# Shaping a nanobody against an Oceanobacillus luteolus phospholipase

A tyrosine in a loop of the Oceanobacillus luteolus phospholipase meets all three binding loops (CDRs) of our starting nanobody. Around it lie short helices and further loops, with a mixture of hydrophobic and charged side chains. Every structure and binding change described here comes from computation, and none is an experimental observation.

The target sequence, which may be one domain of the enzyme: MNRAPINGRGWCIFPGYRWCGPGCNGPGYPTNAVDACCMRHDLCLQQGRDRCYCDYMFLECLRPYLDGPYPENRHARLMYHTIRLKTKFTCR

The starting nanobody: QVQLQESGGGLVQAGDSLRLSCTTSGSTFSRLDMGWFRQAPGEEREFGASIFAGGNAFYADSVKGRFTISRDNAKNTVYLQMNSLKAEDTAVYYCAATYGLRIFRPSDYDYWGQGTQVTVSS

A model of the two together, with the target as the first chain:
Amino acid sequence: MNRAPINGRGWCIFPGYRWCGPGCNGPGYPTNAVDACCMRHDLCLQQGRDRCYCDYMFLECLRPYLDGPYPENRHARLMYHTIRLKTKFTCR
Amino acid sequence: QVQLQESGGGLVQAGDSLRLSCTTSGSTFSRLDMGWFRQAPGEEREFGASIFAGGNAFYADSVKGRFTISRDNAKNTVYLQMNSLKAEDTAVYYCAATYGLRIFRPSDYDYWGQGTQVTVSS
């Protein structure tokens, strides 16, 4: 079968995620709401859209999850602040 | 704490459209993940459609292309637009909500409405 190997997900930066991280590109449904934001971001980039646009949309997707008690909320905060800093220096 | 109230159910003919609404109270709606489930007589409650607070929507295969879930944070309301209704869509439709960040199974949801009947006559 010509399916990508399981390690084709690369290095997902959080346990149990499918879409968050370099080389972490699915396949399959996201495992949680924050992973869904990563999926939309990955698909945005795969469609050849402007990287800064995809990054801004990613930040907007994460905003509802920044304040909450679950581990996924902390993951959202980490990614939000990292990407916001990146966009500050690399996007106009 | 979170209270959900569905509306918009009723009796329609096959091929018709119907829009369900679910209004929330007692919470921060903009952080809630929302879903619609349905239960036909004698069957288990099944996933229909769901939408994360971040805007991503997902659908059961049986309704994909016919149903659209959307949310209006200003009105604390989630909608289910149901087009091209079929007799097999007849069920009690339940609105559900969670802060738990997972949205595909009934066990993922903490808060439930009382349900609204949708009946599609052929």
């Amino acid at each position: 079968m010509n399916r990508a190997p399981i390690n084709g997900r690369g290095w997902c930066i959080f346990p149990g995620y499918r879409w968050c991280g370099p080389g972490c590109n699915g396949p399959g449904y996201p495992t949680n709401a924050v992973d869904a934001c990563c999926m939309r971001h990955d698909l945005c980039l795969q469609q050849g859209r402007d990287r800064c646009y995809c990054d801004y949309m990613f930040l907007e997707c994460l905003r509802p999850y920044l304040d909450g008690p679950y581990p996924e909320n902390r993951h959202a905060r980490l990614m939000y602040h990292t990407i916001r800093l990146k966009t500050k220096f690399t996007c106009r | 704490q979170v209270q959900l109230q569905e509306s918009g159910g009723g009796l329609v003919q096959a091929g018709d459209s119907l829009r369900l609404s679910c209004t929330t109270s007692g919470s921060t709606f903009s952080r809630l993940d929302m879903g619609w489930f349905r239960q036909a007589p004698g069957e288990e409650r099944e996933f229909g459609a769901s939408i994360f607070a971040g805007g991503n929507a997902f659908y059961a295969d049986s309704v994909k292309g016919r149903f659209t879930i959307s949310r209006d944070n200003a009105k604390n309301t989630v909608y289910l637009q149901m087009n091209s209704l079929k007799a097999e869509d007849t069920a009690v439709y339940y609105c559900a909500a969670t802060y738990g960040l997972r949205i595909f199974r009934p066990s993922d949801y903490d808060y439930w409405g009382q349900g609204t009947q949708v009946t599609v006559s052929s």

Numbering runs sequentially along each chain, with no antibody scheme. The tyrosine is target Tyr65. Binder Phe52 lies against target Asn32, Ala33 and Ala36, while binder Phe58 and Phe104 both meet target Tyr29. All replacements are in the binder, and each mutant is built on and compared with the best design so far, the parent sequence.

1. In silico, the Asn56→Gln/Gly100→Trp mutant's affinity falls far below that of the parent sequence. In CDR2, Asn56 rests against target Ala36 and Arg40 and hydrogen-bonds to the arginine; in CDR3, Gly100 only grazes target Tyr70. The mutant cannot be placed reliably on the target. Both replacements add bulk, and either could be responsible.

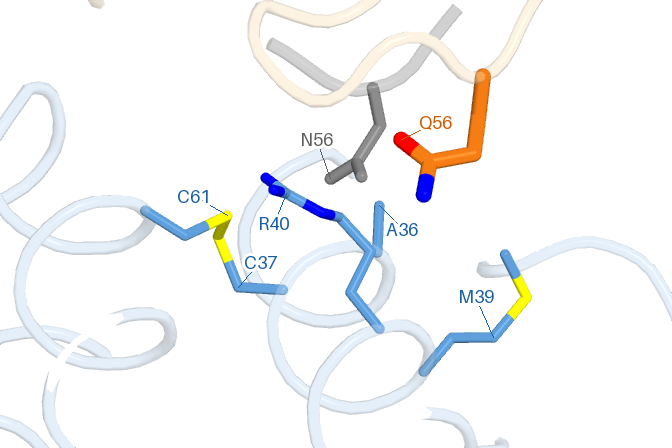
Asn56→Gln near target Ala36 and Arg40, with the old side chain in gray, the new one in orange and target residues in blue. Dashes in these pictures mark polar contacts in a single prediction; the text follows the consensus of the predictions, so the two can differ.

2. The model says Asn56→Tyr/Arg102→Tyr greatly weakens the interface. Arg102, in CDR3, normally touches target Asn32 and forms a salt bridge with target Glu72, which a neutral tyrosine cannot reproduce. A ring at 56 may also crowd the target helix, but the binding geometry is uncertain and the effects cannot be separated.

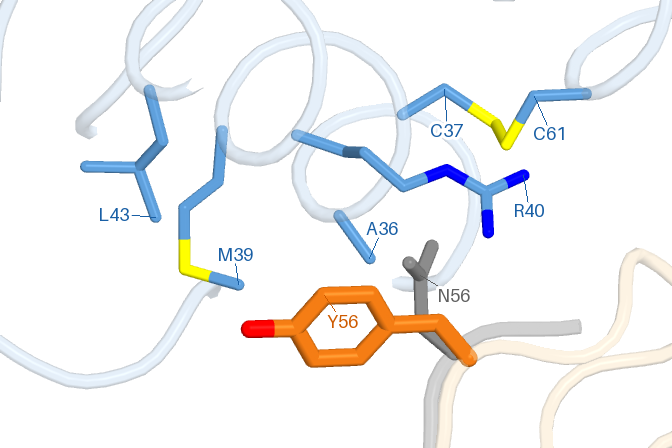
Asn56→Tyr, laid onto the earlier design's pose, near target Ala36, Arg40 and Leu43.

3. In the Phe58→Trp mutant, the binder's predicted hold on the target is weaker. The CDR2 phenylalanine sits against target Tyr29, Pro30 and Met39, a largely hydrophobic patch. Tryptophan offers similar chemistry, so its larger ring may be the difficulty, though no dependable structure emerges to confirm this.

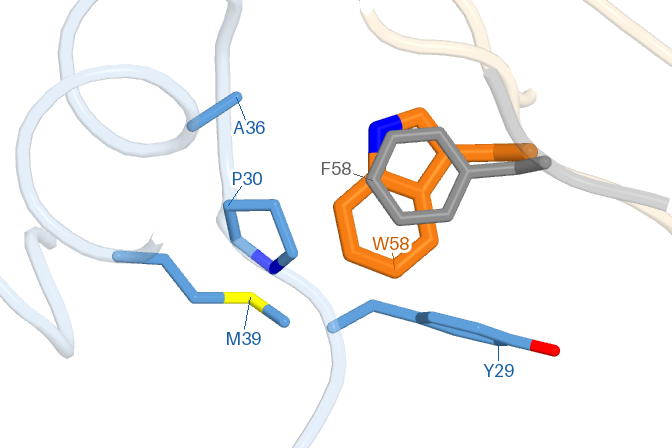
Phe58→Trp beside target Tyr29, Pro30, Ala36 and Met39.

4. With Leu101→Phe, computed affinity declines relative to the parent sequence. Leu101, in CDR3, nestles among target Ala33, Tyr65, Tyr70 and Glu72, and its backbone hydrogen-bonds to that of Ala33. A ring seems a reasonable partner for the tyrosines, but the mutant's placement is uncertain, leaving the decline unexplained.

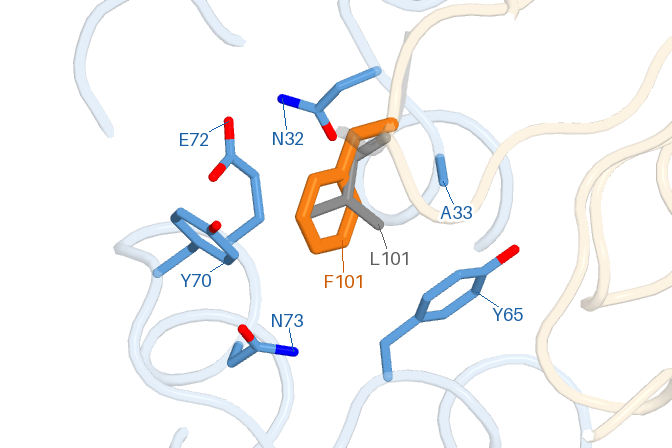
Leu101→Phe among target Ala33, Tyr65, Tyr70 and Glu72.

5. According to the model, Gly54→Ser/Leu101→Phe strengthens the interface. Ser54, in CDR2, adds contact with target Cys61 and Tyr65, keeping glycine's backbone hydrogen bond to Tyr65 but dropping the one to Arg40. Phe101 retains leucine's partners. Elsewhere, binder Arg31 and Asp33 lose their hydrogen bonds to target Asp67 and Tyr65, and binder Ala53 leaves target Pro64. Since Phe101 alone fares worse, serine appears to make the difference, either by itself or in combination with the ring. This mutant becomes the parent sequence.

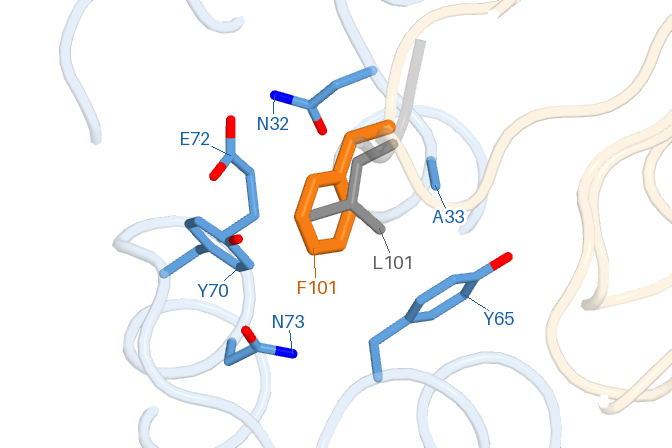
Leu101→Phe in the double mutant, with target Ala33, Tyr65, Tyr70 and Glu72.

6. In the Tyr59→Leu mutant, the expected hold on the target is about the same. This CDR2 position hydrogen-bonds to target Tyr29 through its backbone, and leucine does so too. The side chain seems to contribute little, and the parent sequence keeps Tyr59.

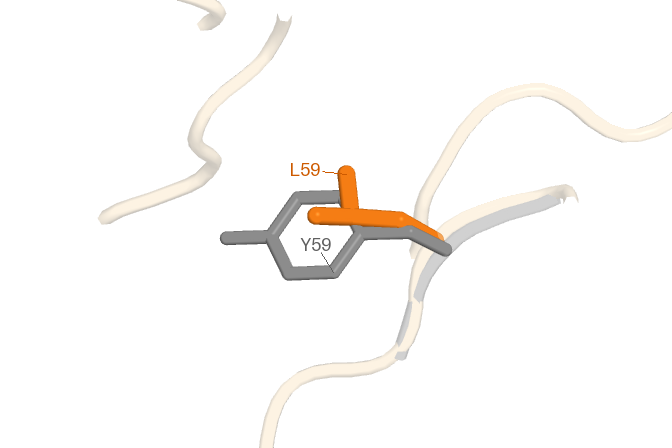
Tyr59→Leu, with no target residue close enough to be drawn.

7. The Ser54→Asn mutant's affinity drops sharply in silico. Serine lies against target Cys61 and Tyr65, with its backbone bonded to the latter. Asparagine is also polar, but its amide may need more room than this spot offers. The model finds no convincing arrangement for the complex.

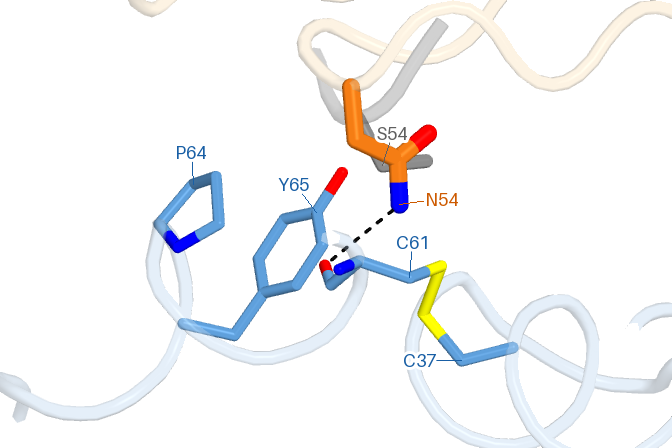
Ser54→Asn near target Cys61, Pro64 and Tyr65.

8. The model finds that Asn56→Leu strengthens the interface. Asparagine hydrogen-bonds to target Arg40 and the backbone of Ala36. Leucine gives up those bonds and settles against Ala36, Arg40 and Cys61, while binder Asp33 regains its hydrogen bond to target Tyr65. The site probably rewards nonpolar contact, which even arginine can supply along its carbon stem. Leu56 is carried forward.

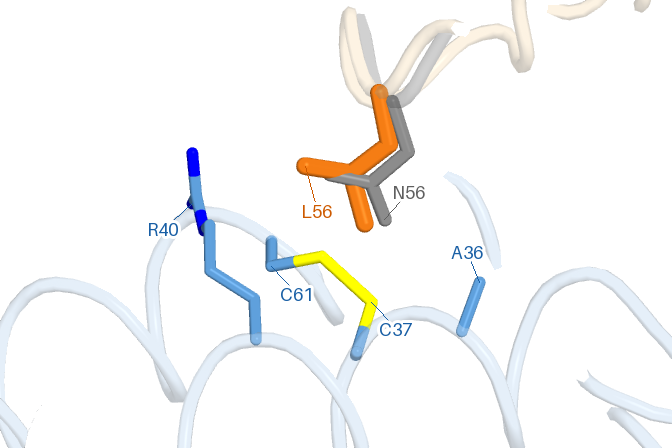
Asn56→Leu beside target Ala36, Cys37, Arg40 and Cys61.

9. With Leu56→Met, the binder's predicted grip loosens. Methionine still touches target Ala36 and Arg40 but loses Cys61. Being hydrophobic is apparently not enough: leucine's branched end may fill this space better than a flexible, unbranched chain.

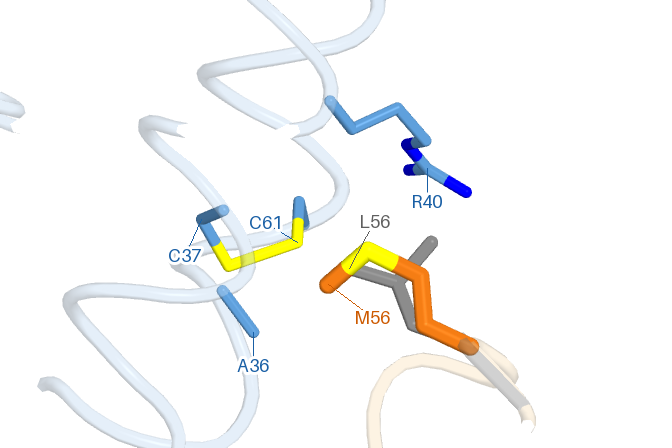
Leu56→Met beside target Ala36, Arg40 and Cys61.

10. Computed affinity for the Leu56→Lys mutant is far below that of the parent sequence. Lysine would bring a positive charge next to target Arg40, where leucine makes nonpolar contacts. Repulsion is a plausible cause, although the mutant yields no trustworthy binding geometry.

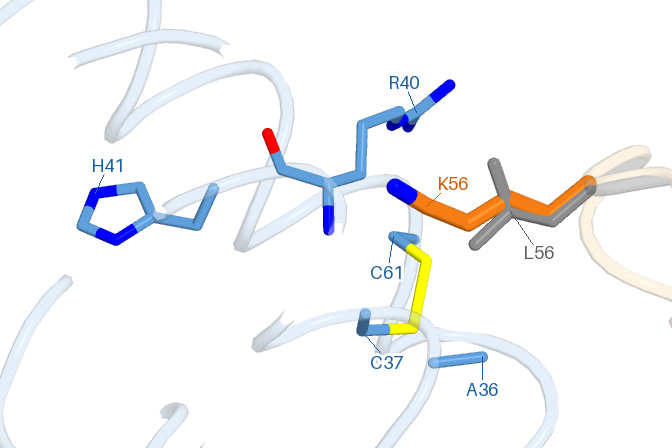
Leu56→Lys, laid onto the earlier design's pose, near target Ala36, Arg40 and Cys61.

11. In the model, Ser54→Asp severely weakens the interface, and the binder's position becomes uncertain. Aspartate is larger than serine, and pressing its charge against target Cys61 and Tyr65 would probably cost it favorable contact with water. The similar result with neutral asparagine suggests that size matters regardless of charge.

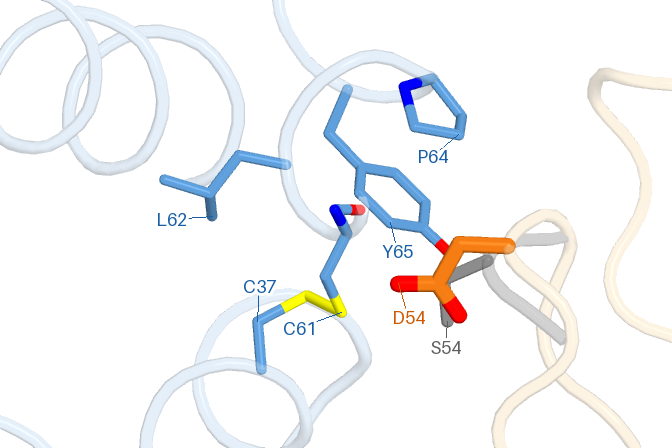
Ser54→Asp, laid onto the earlier design's pose, near target Cys61, Pro64 and Tyr65.

12. In the Asp33→Glu mutant, the binder's predicted hold is stronger. This CDR1 residue keeps its hydrogen bond to target Tyr65 and now also leans against that tyrosine. The extra methylene likely adds reach and contact surface while preserving the carboxylate. Glu33 joins the parent sequence.

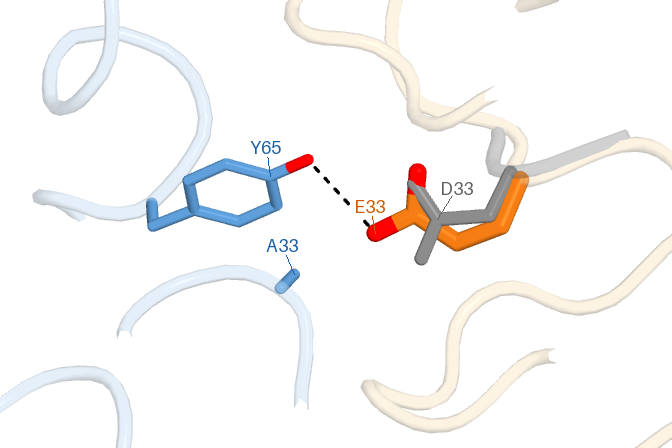
Asp33→Glu next to target Ala33 and Tyr65.

13. In silico, the Phe101→Tyr/Phe104→Asn mutant's affinity declines steeply. Tyr101 keeps phenylalanine's contacts and adds a hydrogen bond to target Asn73. Asn104, in CDR3, only skims target Tyr29 and Pro30, which Phe104 covers. Binder Glu33 also stops leaning on target Tyr65, and binder Arg102 loses a hydrogen bond to the backbone of target Thr31. The missing ring at 104 is a likely cause, but this mutant cannot isolate it.

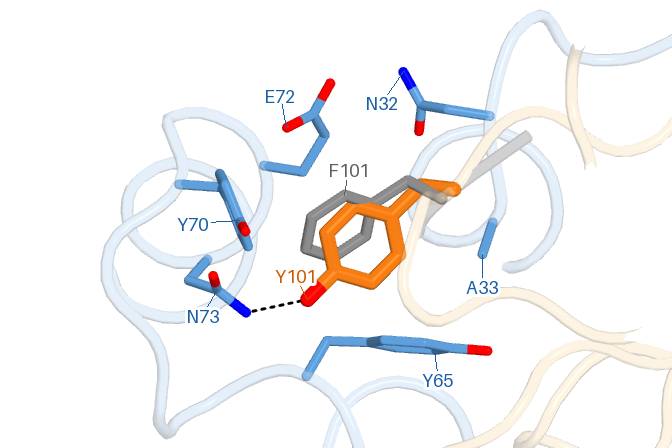
Phe101→Tyr among target Ala33, Tyr65, Tyr70, Glu72 and Asn73.

14. The model says Phe58→Tyr/Phe101→Asp leaves a much weaker interface, with no well-defined placement. Tyr58 would add a hydroxyl where phenylalanine meets target Tyr29, Pro30, Ala36 and Met39. Asp101 would swap a ring for a negative charge beside target Glu72. The latter looks harsher chemically, but either may contribute.

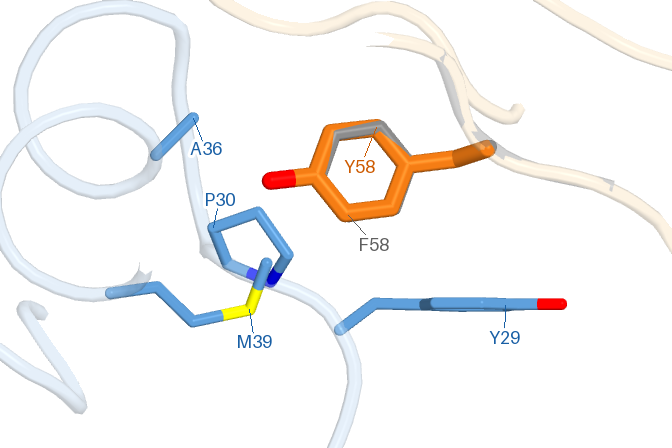
Phe58→Tyr, laid onto the earlier design's pose, near target Tyr29, Pro30, Ala36 and Met39.

15. With Phe104→Thr, the binder's expected hold is much weaker. The phenylalanine lies against target Tyr29 and Pro30, whereas threonine makes no lasting contact with the target. As a lone replacement, it supports the idea that a broad nonpolar side chain is needed to reach these rings.

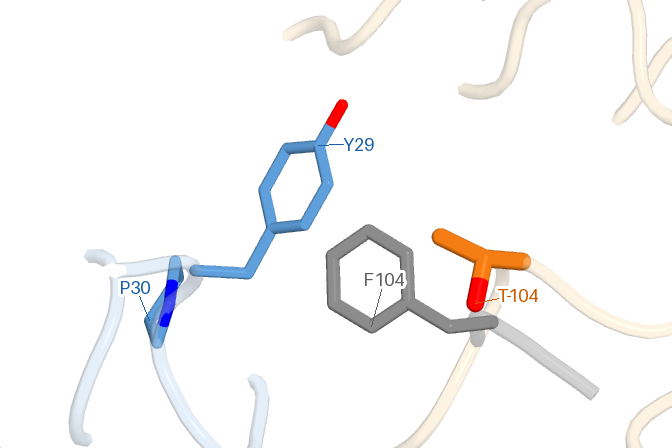
Phe104→Thr near target Tyr29 and Pro30.

16. The Arg31→Gln/Ala53→Phe mutant's computed affinity falls below that of the parent sequence. Arg31, in CDR1, only brushes target Pro64 and Asp67, and both new side chains make contact with Pro64. However, CDR2 positions 53 and 54 lose their backbone hydrogen bonds to target Tyr65, and Ser54 and Leu56 lose touch with target Cys61. The bulky Phe53 may displace the loop, though neither replacement is tested alone.

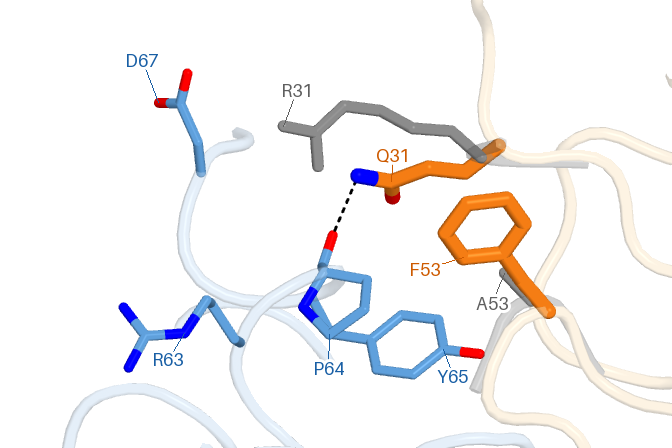
Arg31→Gln/Ala53→Phe near target Arg63, Pro64, Tyr65 and Asp67.

17. The model predicts that Phe58→Ile greatly weakens the interface. Isoleucine keeps target Tyr29 but loses Pro30, Ala36 and Met39. Binder Phe101 picks up target Val34, yet the backbone bonds from Ala53 and Ser54 to target Tyr65 disappear, as does Leu56's contact with target Cys61. The flat phenyl ring seems to help seat all of CDR2.

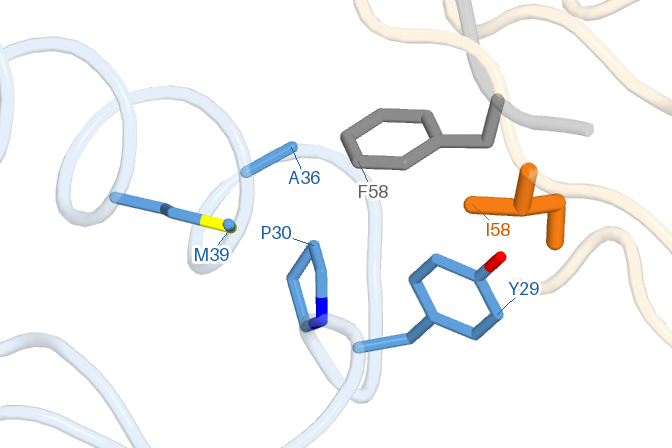
Phe58→Ile beside target Tyr29, Pro30, Ala36 and Met39.

18. In the Ser54→Leu mutant, the predicted hold is far weaker. Leucine still touches target Cys61, but positions 53 and 54 no longer hydrogen-bond to target Tyr65. Binder Glu33 stops leaning on Tyr65, and Leu56 loses Cys61. With amide, acidic and hydrophobic replacements all faring badly here, lack of room is the simplest inference.

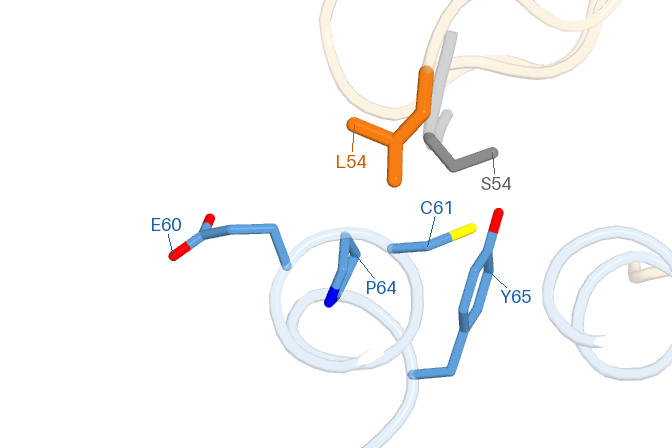
Ser54→Leu near target Cys61, Pro64 and Tyr65.

19. In silico, the Tyr59→Ser mutant's affinity is on par with the parent sequence. The backbone hydrogen bond to target Tyr29 survives, as it does with leucine, again suggesting that this side chain matters little to the interface. Tyr59 stays.

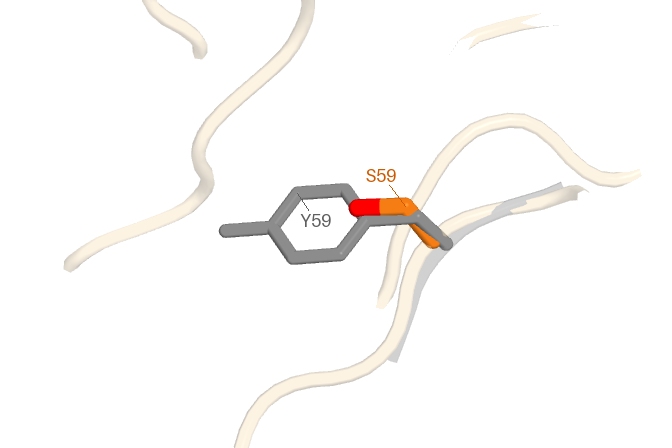
Tyr59→Ser, with no target residue near enough to appear.

The best design overall is mutant 12, which carries Asp33→Glu/Gly54→Ser/Asn56→Leu/Leu101→Phe. It is predicted to bind far better than the starting nanobody, and its interface is modelled with confidence.

Its sequence: QVQLQESGGGLVQAGDSLRLSCTTSGSTFSRLEMGWFRQAPGEEREFGASIFASGLAFYADSVKGRFTISRDNAKNTVYLQMNSLKAEDTAVYYCAATYGFRIFRPSDYDYWGQGTQVTVSS

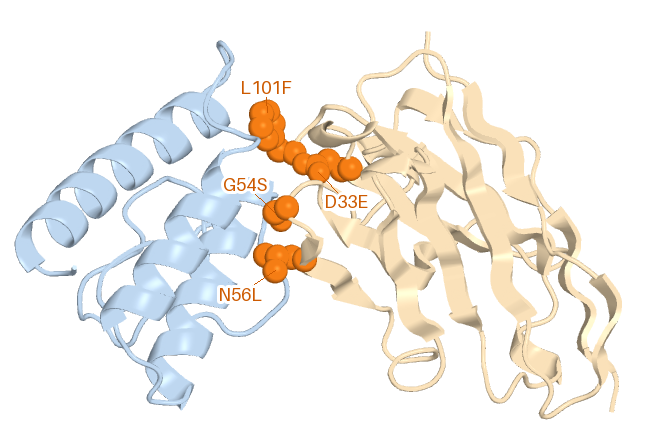
The final complex, with the target in pale blue, the binder in pale orange and side chains that differ from the start as orange spheres.

For this target, the predictions favor a binder that surrounds Tyr65. Glu33 supplies a hydrogen bond and side-chain contact, the backbones of Ala53 and Ser54 add hydrogen bonds, and Phe101 lies against it while also reaching target Ala33, Tyr70 and Glu72. That phenylalanine is supported only in company with Ser54.

The rest of the modelled interface is largely nonpolar. It favors compact, branched Leu56 against target Ala36, Arg40 and Cys61, and phenylalanines at 58 and 104 over target Tyr29 and Pro30. Binder Phe52 and Arg102 also make contact, although the first is never varied and the second never alone. Position 59 works through its backbone and tolerates both leucine and serine.

The predictions argue against side chains larger than serine at 54, methionine or lysine at 56, tryptophan or isoleucine at 58, and small polar residues at 104. Above all, they favor side chains that fill their own space while leaving the CDR2 backbone seated against target Tyr65.